# A nanobody against a Vagococcus HD domain-containing protein

A target methionine, with two binder phenylalanines resting against it, marked this site on an HD domain-containing protein from Vagococcus. All structures and binding changes described here were computational predictions, with nothing measured at the bench.

Target: MKAYLTTDVTGDLKQDITELLVAYQYSNVASHSIQVAEEAERLCIRYGLPKEWGYTAGLLHDISVIIPNEERVALCQSYQMVVCEAEKKIPMILHQRLSKLMAVECFQIENKEITGAIECHTTLRANPTTLDLILFIADKIQWDQADSPPYLAGLLLALETSLESAALYFINWMFAQGVLVKHTWAVEAQLWLEHKFV

Starting nanobody: QVQLQESGGGLVQPGGSLRLSCAASGRINYGDFNSWFRQAPGKEREFVATADWGDGFTFYADSVQGRFTVSRDNAKNTVYLQMNSLKPEDTAVYYCAIRRMFYFILPPAYWGQGTQVTVSS

Predicted complex (target, then binder):
Amino acid sequence: MKAYLTTDVTGDLKQDITELLVAYQYSNVASHSIQVAEEAERLCIRYGLPKEWGYTAGLLHDISVIIPNEERVALCQSYQMVVCEAEKKIPMILHQRLSKLMAVECFQIENKEITGAIECHTTLRANPTTLDLILFIADKIQWDQADSPPYLAGLLLALETSLESAALYFINWMFAQGVLVKHTWAVEAQLWLEHKFV
Amino acid sequence: QVQLQESGGGLVQPGGSLRLSCAASGRINYGDFNSWFRQAPGKEREFVATADWGDGFTFYADSVQGRFTVSRDNAKNTVYLQMNSLKPEDTAVYYCAIRRMFYFILPPAYWGQGTQVTVSS
Repeated sequence: MKAYLTTDVTGDLKQDITELLVAYQYSNVASHSIQVAEEAERLCIRYGLPKEWGYTAGLLHDISVIIPNEERVALCQSYQMVVCEAEKKIPMILHQRLSKLMAVECFQIENKEITGAIECHTTLRANPTTLDLILFIADKIQWDQADSPPYLAGLLLALETSLESAALYFINWMFAQGVLVKHTWAVEAQLWLEHKFV
Repeated sequence: QVQLQESGGGLVQPGGSLRLSCAASGRINYGDFNSWFRQAPGKEREFVATADWGDGFTFYADSVQGRFTVSRDNAKNTVYLQMNSLKPEDTAVYYCAIRRMFYFILPPAYWGQGTQVTVSS
């Protein structure tokens, strides 16, 4: 994991992740990560969590994009991780699990609330923590394309009810678009969220 | 903001080949996904293939695997779809689209106008 670090880890996390991502030509991901960190910070304040939890999780959530897609499956297997069929077909999905590993090993993040949220920030998971929901939602609000996301108005409306309503709204919208492959964690999250509203 | 222009469509006999181009103007970020979709008359639009503007990731729908190849020219901000061994079932309007990097291929935010491909005798 540390072999991918081509820049110094100084303890100034925002600067450290920015320099690393820029070195790999991912300045757009650095900007996105900062925007997600700021949004997750705002949501933490709103929902009664330490704001630095959301900020830290947002900065690190996409850090593993520096790992080439073709290396991700083998790298995960070297850590004795079980790689599911969705992840084998679309190795990009592994960035959430690899970003969690980088947060722990490369950036010394010990808070399991933070690392757990990073691990499922793309797919969510069943029985999510408040921070899992916050990072998931912040990542969808601060989407990495120009202009507003097509789901944004509906997501923000659902968010007026709860974090869980917003997460379910997005997962339903995403599946309705005809995704290439459904990740097991996203399916389990949808089912868990649906039962919460029964 | 990104604008996309497809070209290279036309009429071709079964077994023939065509090469589609998708020229992008505006900002393209390293790691963005440039995808091809198609829509046949009376059918829903379906995914065909994708390439990234990063480390060279590609992905293909099962129906075109082994017959279609996507490639890119970074200098021209252009993605190509090489279509070989064309079948009448490949007849559709082909769309180019761009989406930022996500674990699921979410609907692209930016679409071209489409180019017609017709495979018939």

Residues were numbered sequentially along each chain, without an antibody numbering scheme. Each mutant was made from, and compared with, the best design so far, called the incumbent.

## The three binding loops

The call for F33V/D55L/L106W was that predicted binding fell sharply. The binder's Phe33 (CDR1) had rested on target Met92, its Asp55 (CDR2) had hydrogen-bonded to the backbone of target Asn69, and its Leu106 (CDR3) had touched target Phe170 and Met174. Leucine could not make that hydrogen bond, but without a reliable model of the complex, no single change could be blamed.

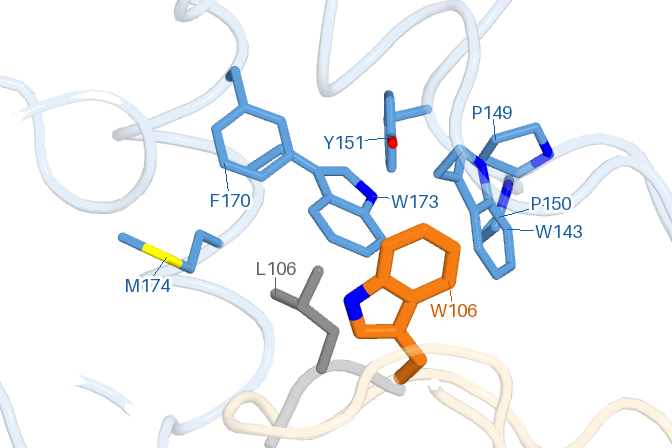
L106W near target Trp143, Phe170, Trp173 and Met174, with the old side chain gray, the new one orange and the target's residues blue. Only one of the repeated predictions is pictured each time, with dashes for its possible hydrogen bonds; the description keeps to bonds found in a majority of the models.

Due to Y30V/F59W/R99K, the predicted interaction was undermined. Tyr30 in CDR1 had lain against target Gln25 and Tyr26, and Phe59 in CDR2 against target Lys89 and Ile90, while Arg99 in CDR3 had no stable partner. Two contacting rings changed size at once, and the mutant's placement was too uncertain to separate their effects.

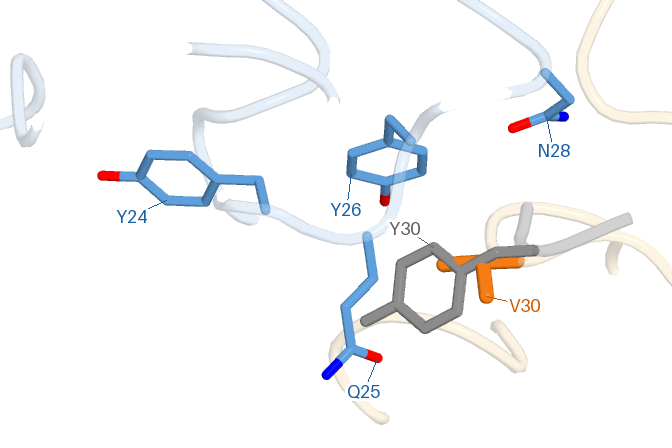
Y30V beside target Tyr24, Gln25, Tyr26 and Asn28.

## Along CDR3

Following A109Y, the complex showed severely impaired binding in the model. The binder's Ala109 had only grazed target Gln145. There may have been no room for a ring, though no dependable pose emerged to confirm this.

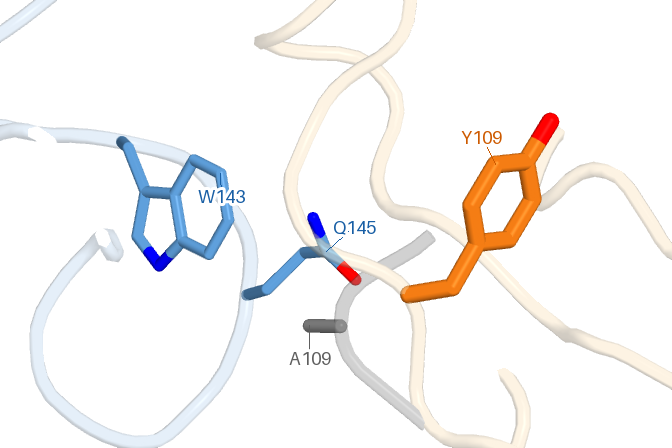
A109Y, laid onto the earlier design's pose, near target Trp143 and Gln145.

The outcome of F104H was a predicted loss of binding. The binder's Phe104 had only brushed target Val179, and the mutant could not be placed with confidence. A more polar ring may have suited this greasy neighborhood poorly.

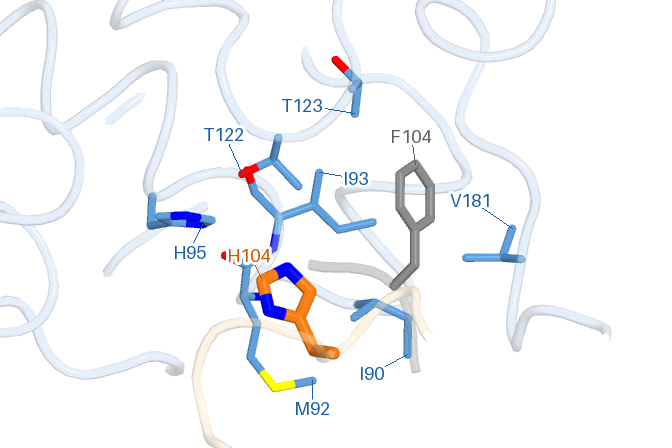
F104H with target Ile90, Met92, Ile93, His95 and Val181.

For Y30I/F104W/Y110V, the computed verdict was weaker binding. The binder gave up the Tyr30 ring beside target Gln25 and Tyr26, enlarged the ring at 104, and shortened Tyr110, which had skimmed target Gln145 and Asp147. No trustworthy pose was available to explain the loss, and the starting design remained the incumbent.

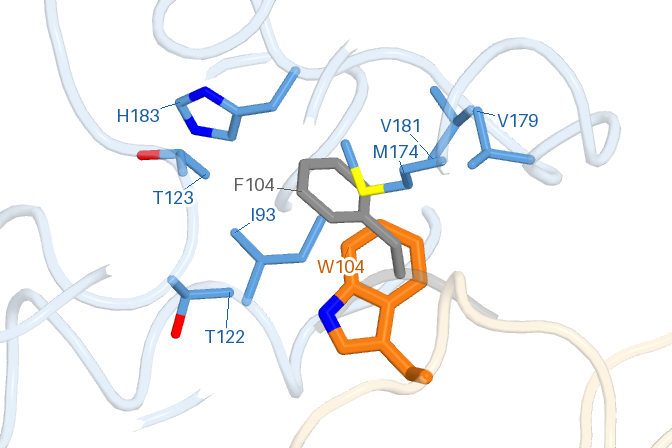
F104W, laid onto the earlier design's pose, near target Ile93, Met174, Val179 and Val181.

## The Tyr26 loop and the far side of the site

With Y30K/D52S/P108G, the predicted interaction was reinforced, and this mutant became the incumbent. The binder's Lys30 kept the packing against target Gln25 and Tyr26, and added a hydrogen bond to the backbone of target Tyr24, as befits a long chain with a donor at its tip. Ser52 (CDR2) lost aspartate's faint touch on target Asn69, and position 108 (CDR3) had no lasting contact before or after.

The pose also shifted. The binder's Arg99 gained a salt bridge to target Asp147 and a hydrogen bond to target Gln145, while its Leu106 and Pro107 left target Phe170 and Gln177, respectively. The three changes shared the credit.

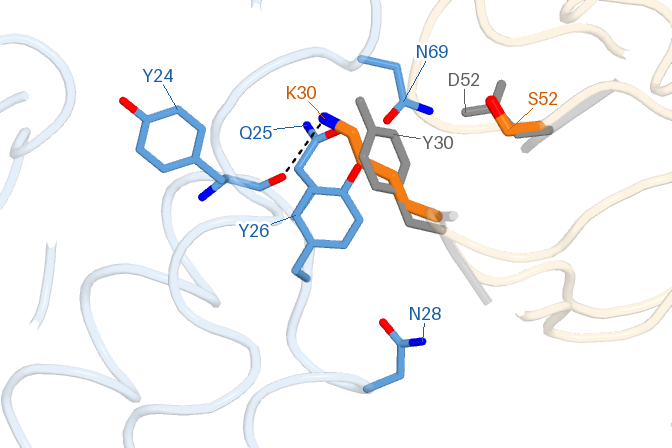
Y30K and D52S with target Tyr24, Gln25, Tyr26, Asn28 and Asn69.

After K30V/G54V/R100G, the modelled complex showed impaired binding. Valine could not supply binder Lys30's hydrogen bond, and glycine removed binder Arg100's salt bridge to target Asp62 and its packing on target Gln145. Gly54 in CDR2, barely reaching target Tyr26, gained bulk. Any of these could have mattered, as the pose was unresolved.

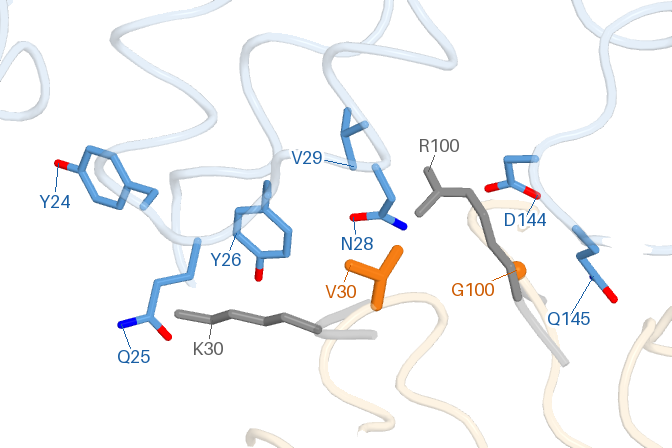
K30V and R100G with target Tyr24, Tyr26, Asp144 and Gln145.

The outcome of F57I/F104L/Y110F was a loss of predicted binding. In CDR2, Phe57 had covered target Asn69, Pro91 and Met92, whereas isoleucine reached only target Ile90. The binder's Phe104, by now nestled among target Phe170, Trp173, Met174 and Val179, kept only Met174 as leucine. Its Phe110 lost a marginal touch on target Ala146, and its Lys30 lost the hydrogen bond. Reduced hydrophobic coverage was a plausible cause.

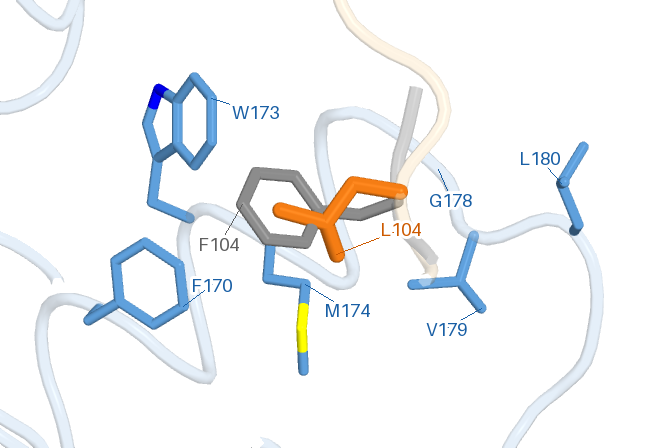
F104L with target Phe170, Trp173, Met174 and Val179.

The call for G31N was that predicted binding rose. Gly31 in CDR1 had hardly reached target Tyr26, but asparagine leaned on that ring and hydrogen-bonded to target Asn28. A small amide apparently suited this partly aromatic, partly polar spot, even though binder Lys30 slipped off target Gln25. The change was carried forward.

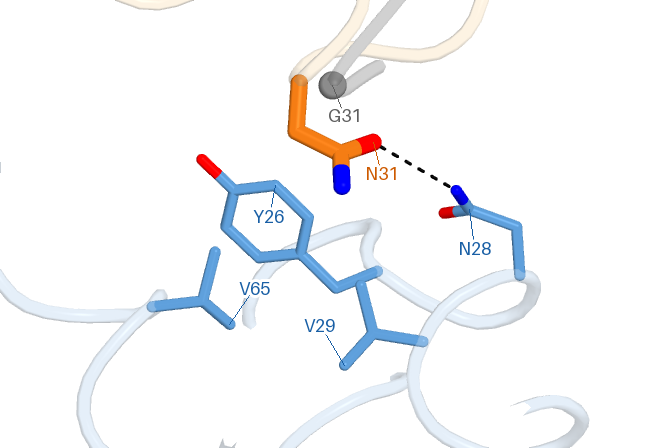
G31N with target Tyr26, Asn28, Val29 and Val65.

## CDR2 and the patch from Lys89 to Met92

Due to F57W, the modelled interaction was strengthened, giving a new incumbent. The binder's tryptophan touched target Asn69, Ile90 and Pro91, just as phenylalanine had in the incumbent, so the broader ring probably covered the same surface more fully. Binder Phe59 also picked up target Lys89, while binder Ile105 left target Gly178 and Leu180.

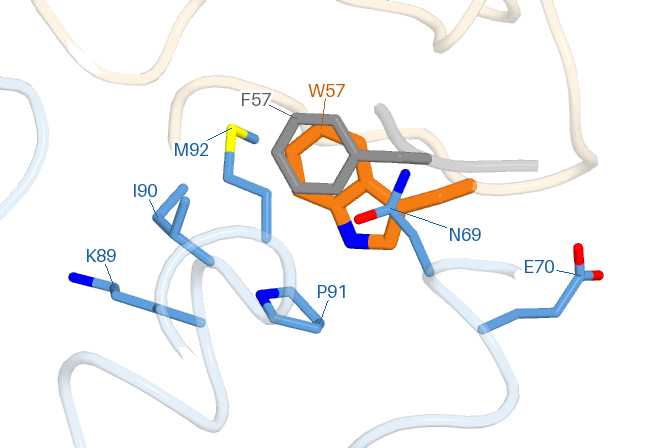
F57W with target Asn69, Ile90, Pro91 and Met92.

Following F33I/W57F/F104G, the complex was predicted to bind far less well. The binder's Ile33 scarcely reached target Met92, on which phenylalanine had rested. Its Phe57 traded target Asn69 for Met92, and its Gly104 replaced packing on target Val179 with a backbone hydrogen bond to target Leu180. New contacts from binder Phe102 and Tyr103 seemingly could not offset shrinking three side chains.

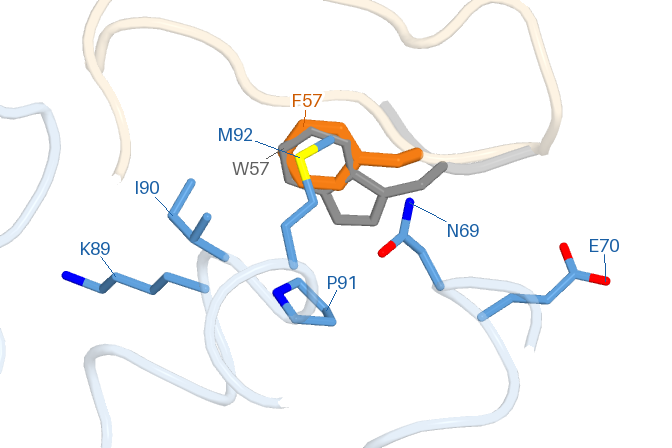
W57F with target Asn69, Ile90, Pro91 and Met92.

The outcome of F59E was a large predicted loss of binding. The binder's Phe59 had packed against target Lys89, Ile90 and Leu180. Glutamate formed a salt bridge with Lys89 but gave up that packing, and binder Trp57 also left Ile90. The ion pair was probably poor compensation for putting a charge beside hydrophobic residues.

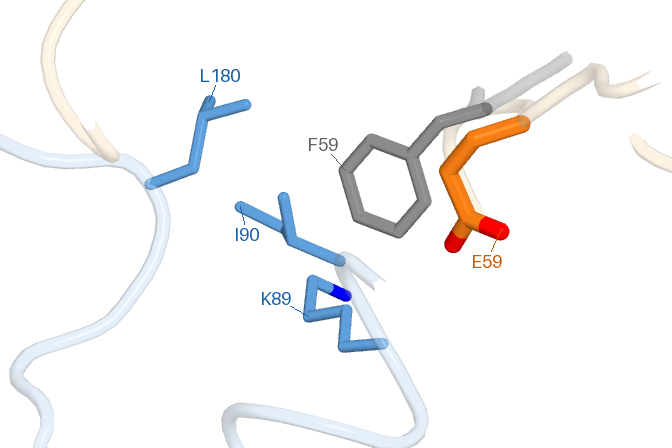
F59E with target Lys89, Ile90 and Leu180.

## The Trp173 helix and Asn69

For Y103W/I105L/P107A, predicted binding came out flat, and the incumbent stayed. None of these CDR3 positions had held a stable contact in the incumbent. Trp103 now met target Met92, Ile93 and Thr122, Leu105 grazed target Gly178 and Leu180, and Ala107 sat against target Trp173 and Gln177. The contacts did not explain the lack of a gain.

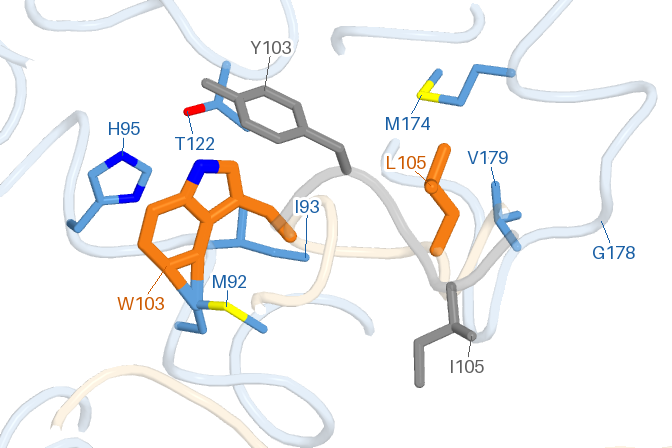
Y103W and I105L, with the old binder laid onto the new pose, near target Met92, Ile93, Thr122 and Gly178.

Due to S52D, the predicted interaction was weakened. The binder's Ser52 had only skimmed target Asn69. The restored aspartate hydrogen-bonded to it, but binder Asp55 lost its own bond to that residue. The new carboxylate thus seemed to compete for one partner while adding charge to an already acidic loop.

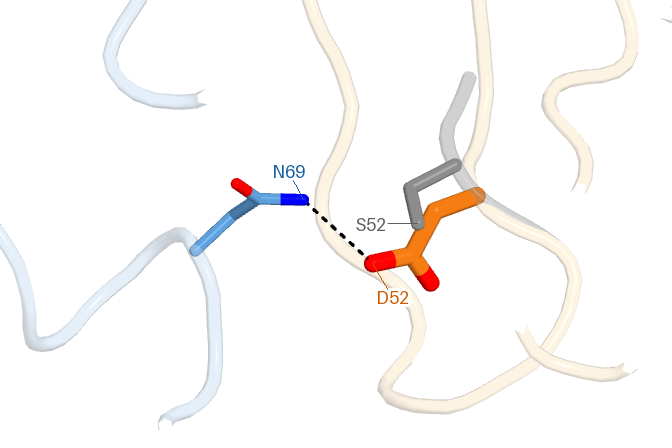
S52D beside target Asn69.

Following N34V/F104I, the modelled complex showed improved binding, and both changes were kept. Position 34 in CDR1 had no steady target contact in either form. Binder Ile104 lay against target Trp173, Met174 and Gln177, where phenylalanine in the incumbent had packed only on target Val179. Binder Tyr103 gained target Leu180, although Phe59 and Arg99 of the binder each lost a contact. Isoleucine may have fitted the helix face well, but its effect was not isolated from Val34's.

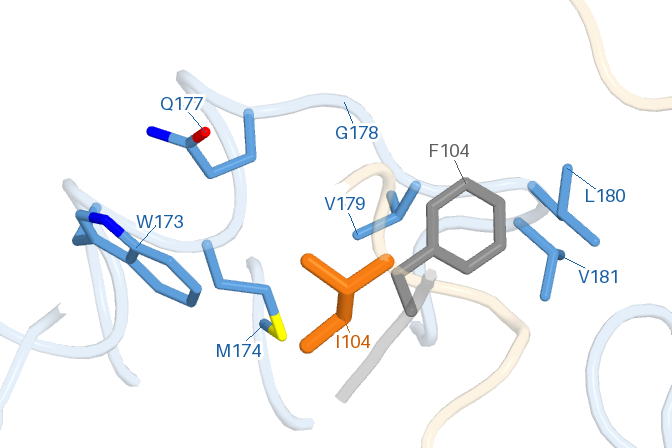
F104I with target Trp173, Met174, Gln177 and Val179.

## The whole interface

This last mutant, Y30K/G31N/N34V/D52S/F57W/F104I/P108G relative to the start, was the best overall. It had a confidently modelled interface and was predicted to bind far better than the starting nanobody.

Final nanobody: QVQLQESGGGLVQPGGSLRLSCAASGRINKNDFVSWFRQAPGKEREFVATASWGDGWTFYADSVQGRFTVSRDNAKNTVYLQMNSLKPEDTAVYYCAIRRMFYIILPGAYWGQGTQVTVSS

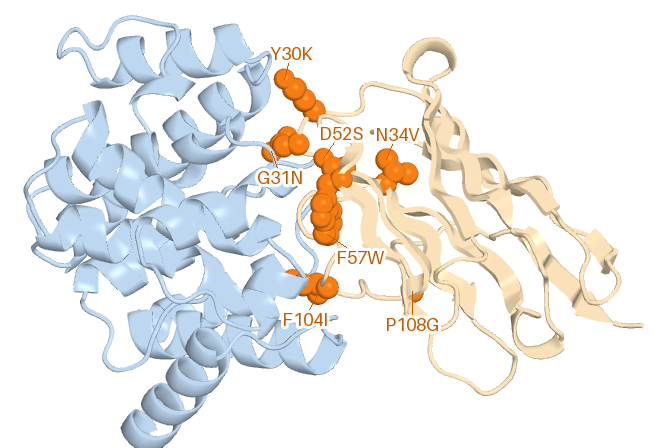
The final complex, with the target pale blue, the binder pale orange and side chains that differ from the start as orange spheres.

The predictions favored hydrogen-bonding side chains in CDR1 and broad rings in CDR2. Single changes supported binder Asn31 against target Tyr26 and Asn28, Trp57 over target Asn69 and Pro91, Phe59 beside target Lys89, and a neutral Ser52 that left Asn69 to binder Asp55. Less direct evidence supported a long donor at binder position 30, a ring at 33 on target Met92, and arginines at 99 and 100 facing target Asp147 and Gln145. Position 104 seemed to want a well-fitting hydrophobic side chain near the target's Trp173 helix, though mutants carrying leucine or tryptophan there had fared worse.

The predictions disfavored acids at binder positions 52 and 59, histidine at 104 and tyrosine at 109. They also counselled against accepting a new salt bridge or hydrogen bond at the cost of existing contacts.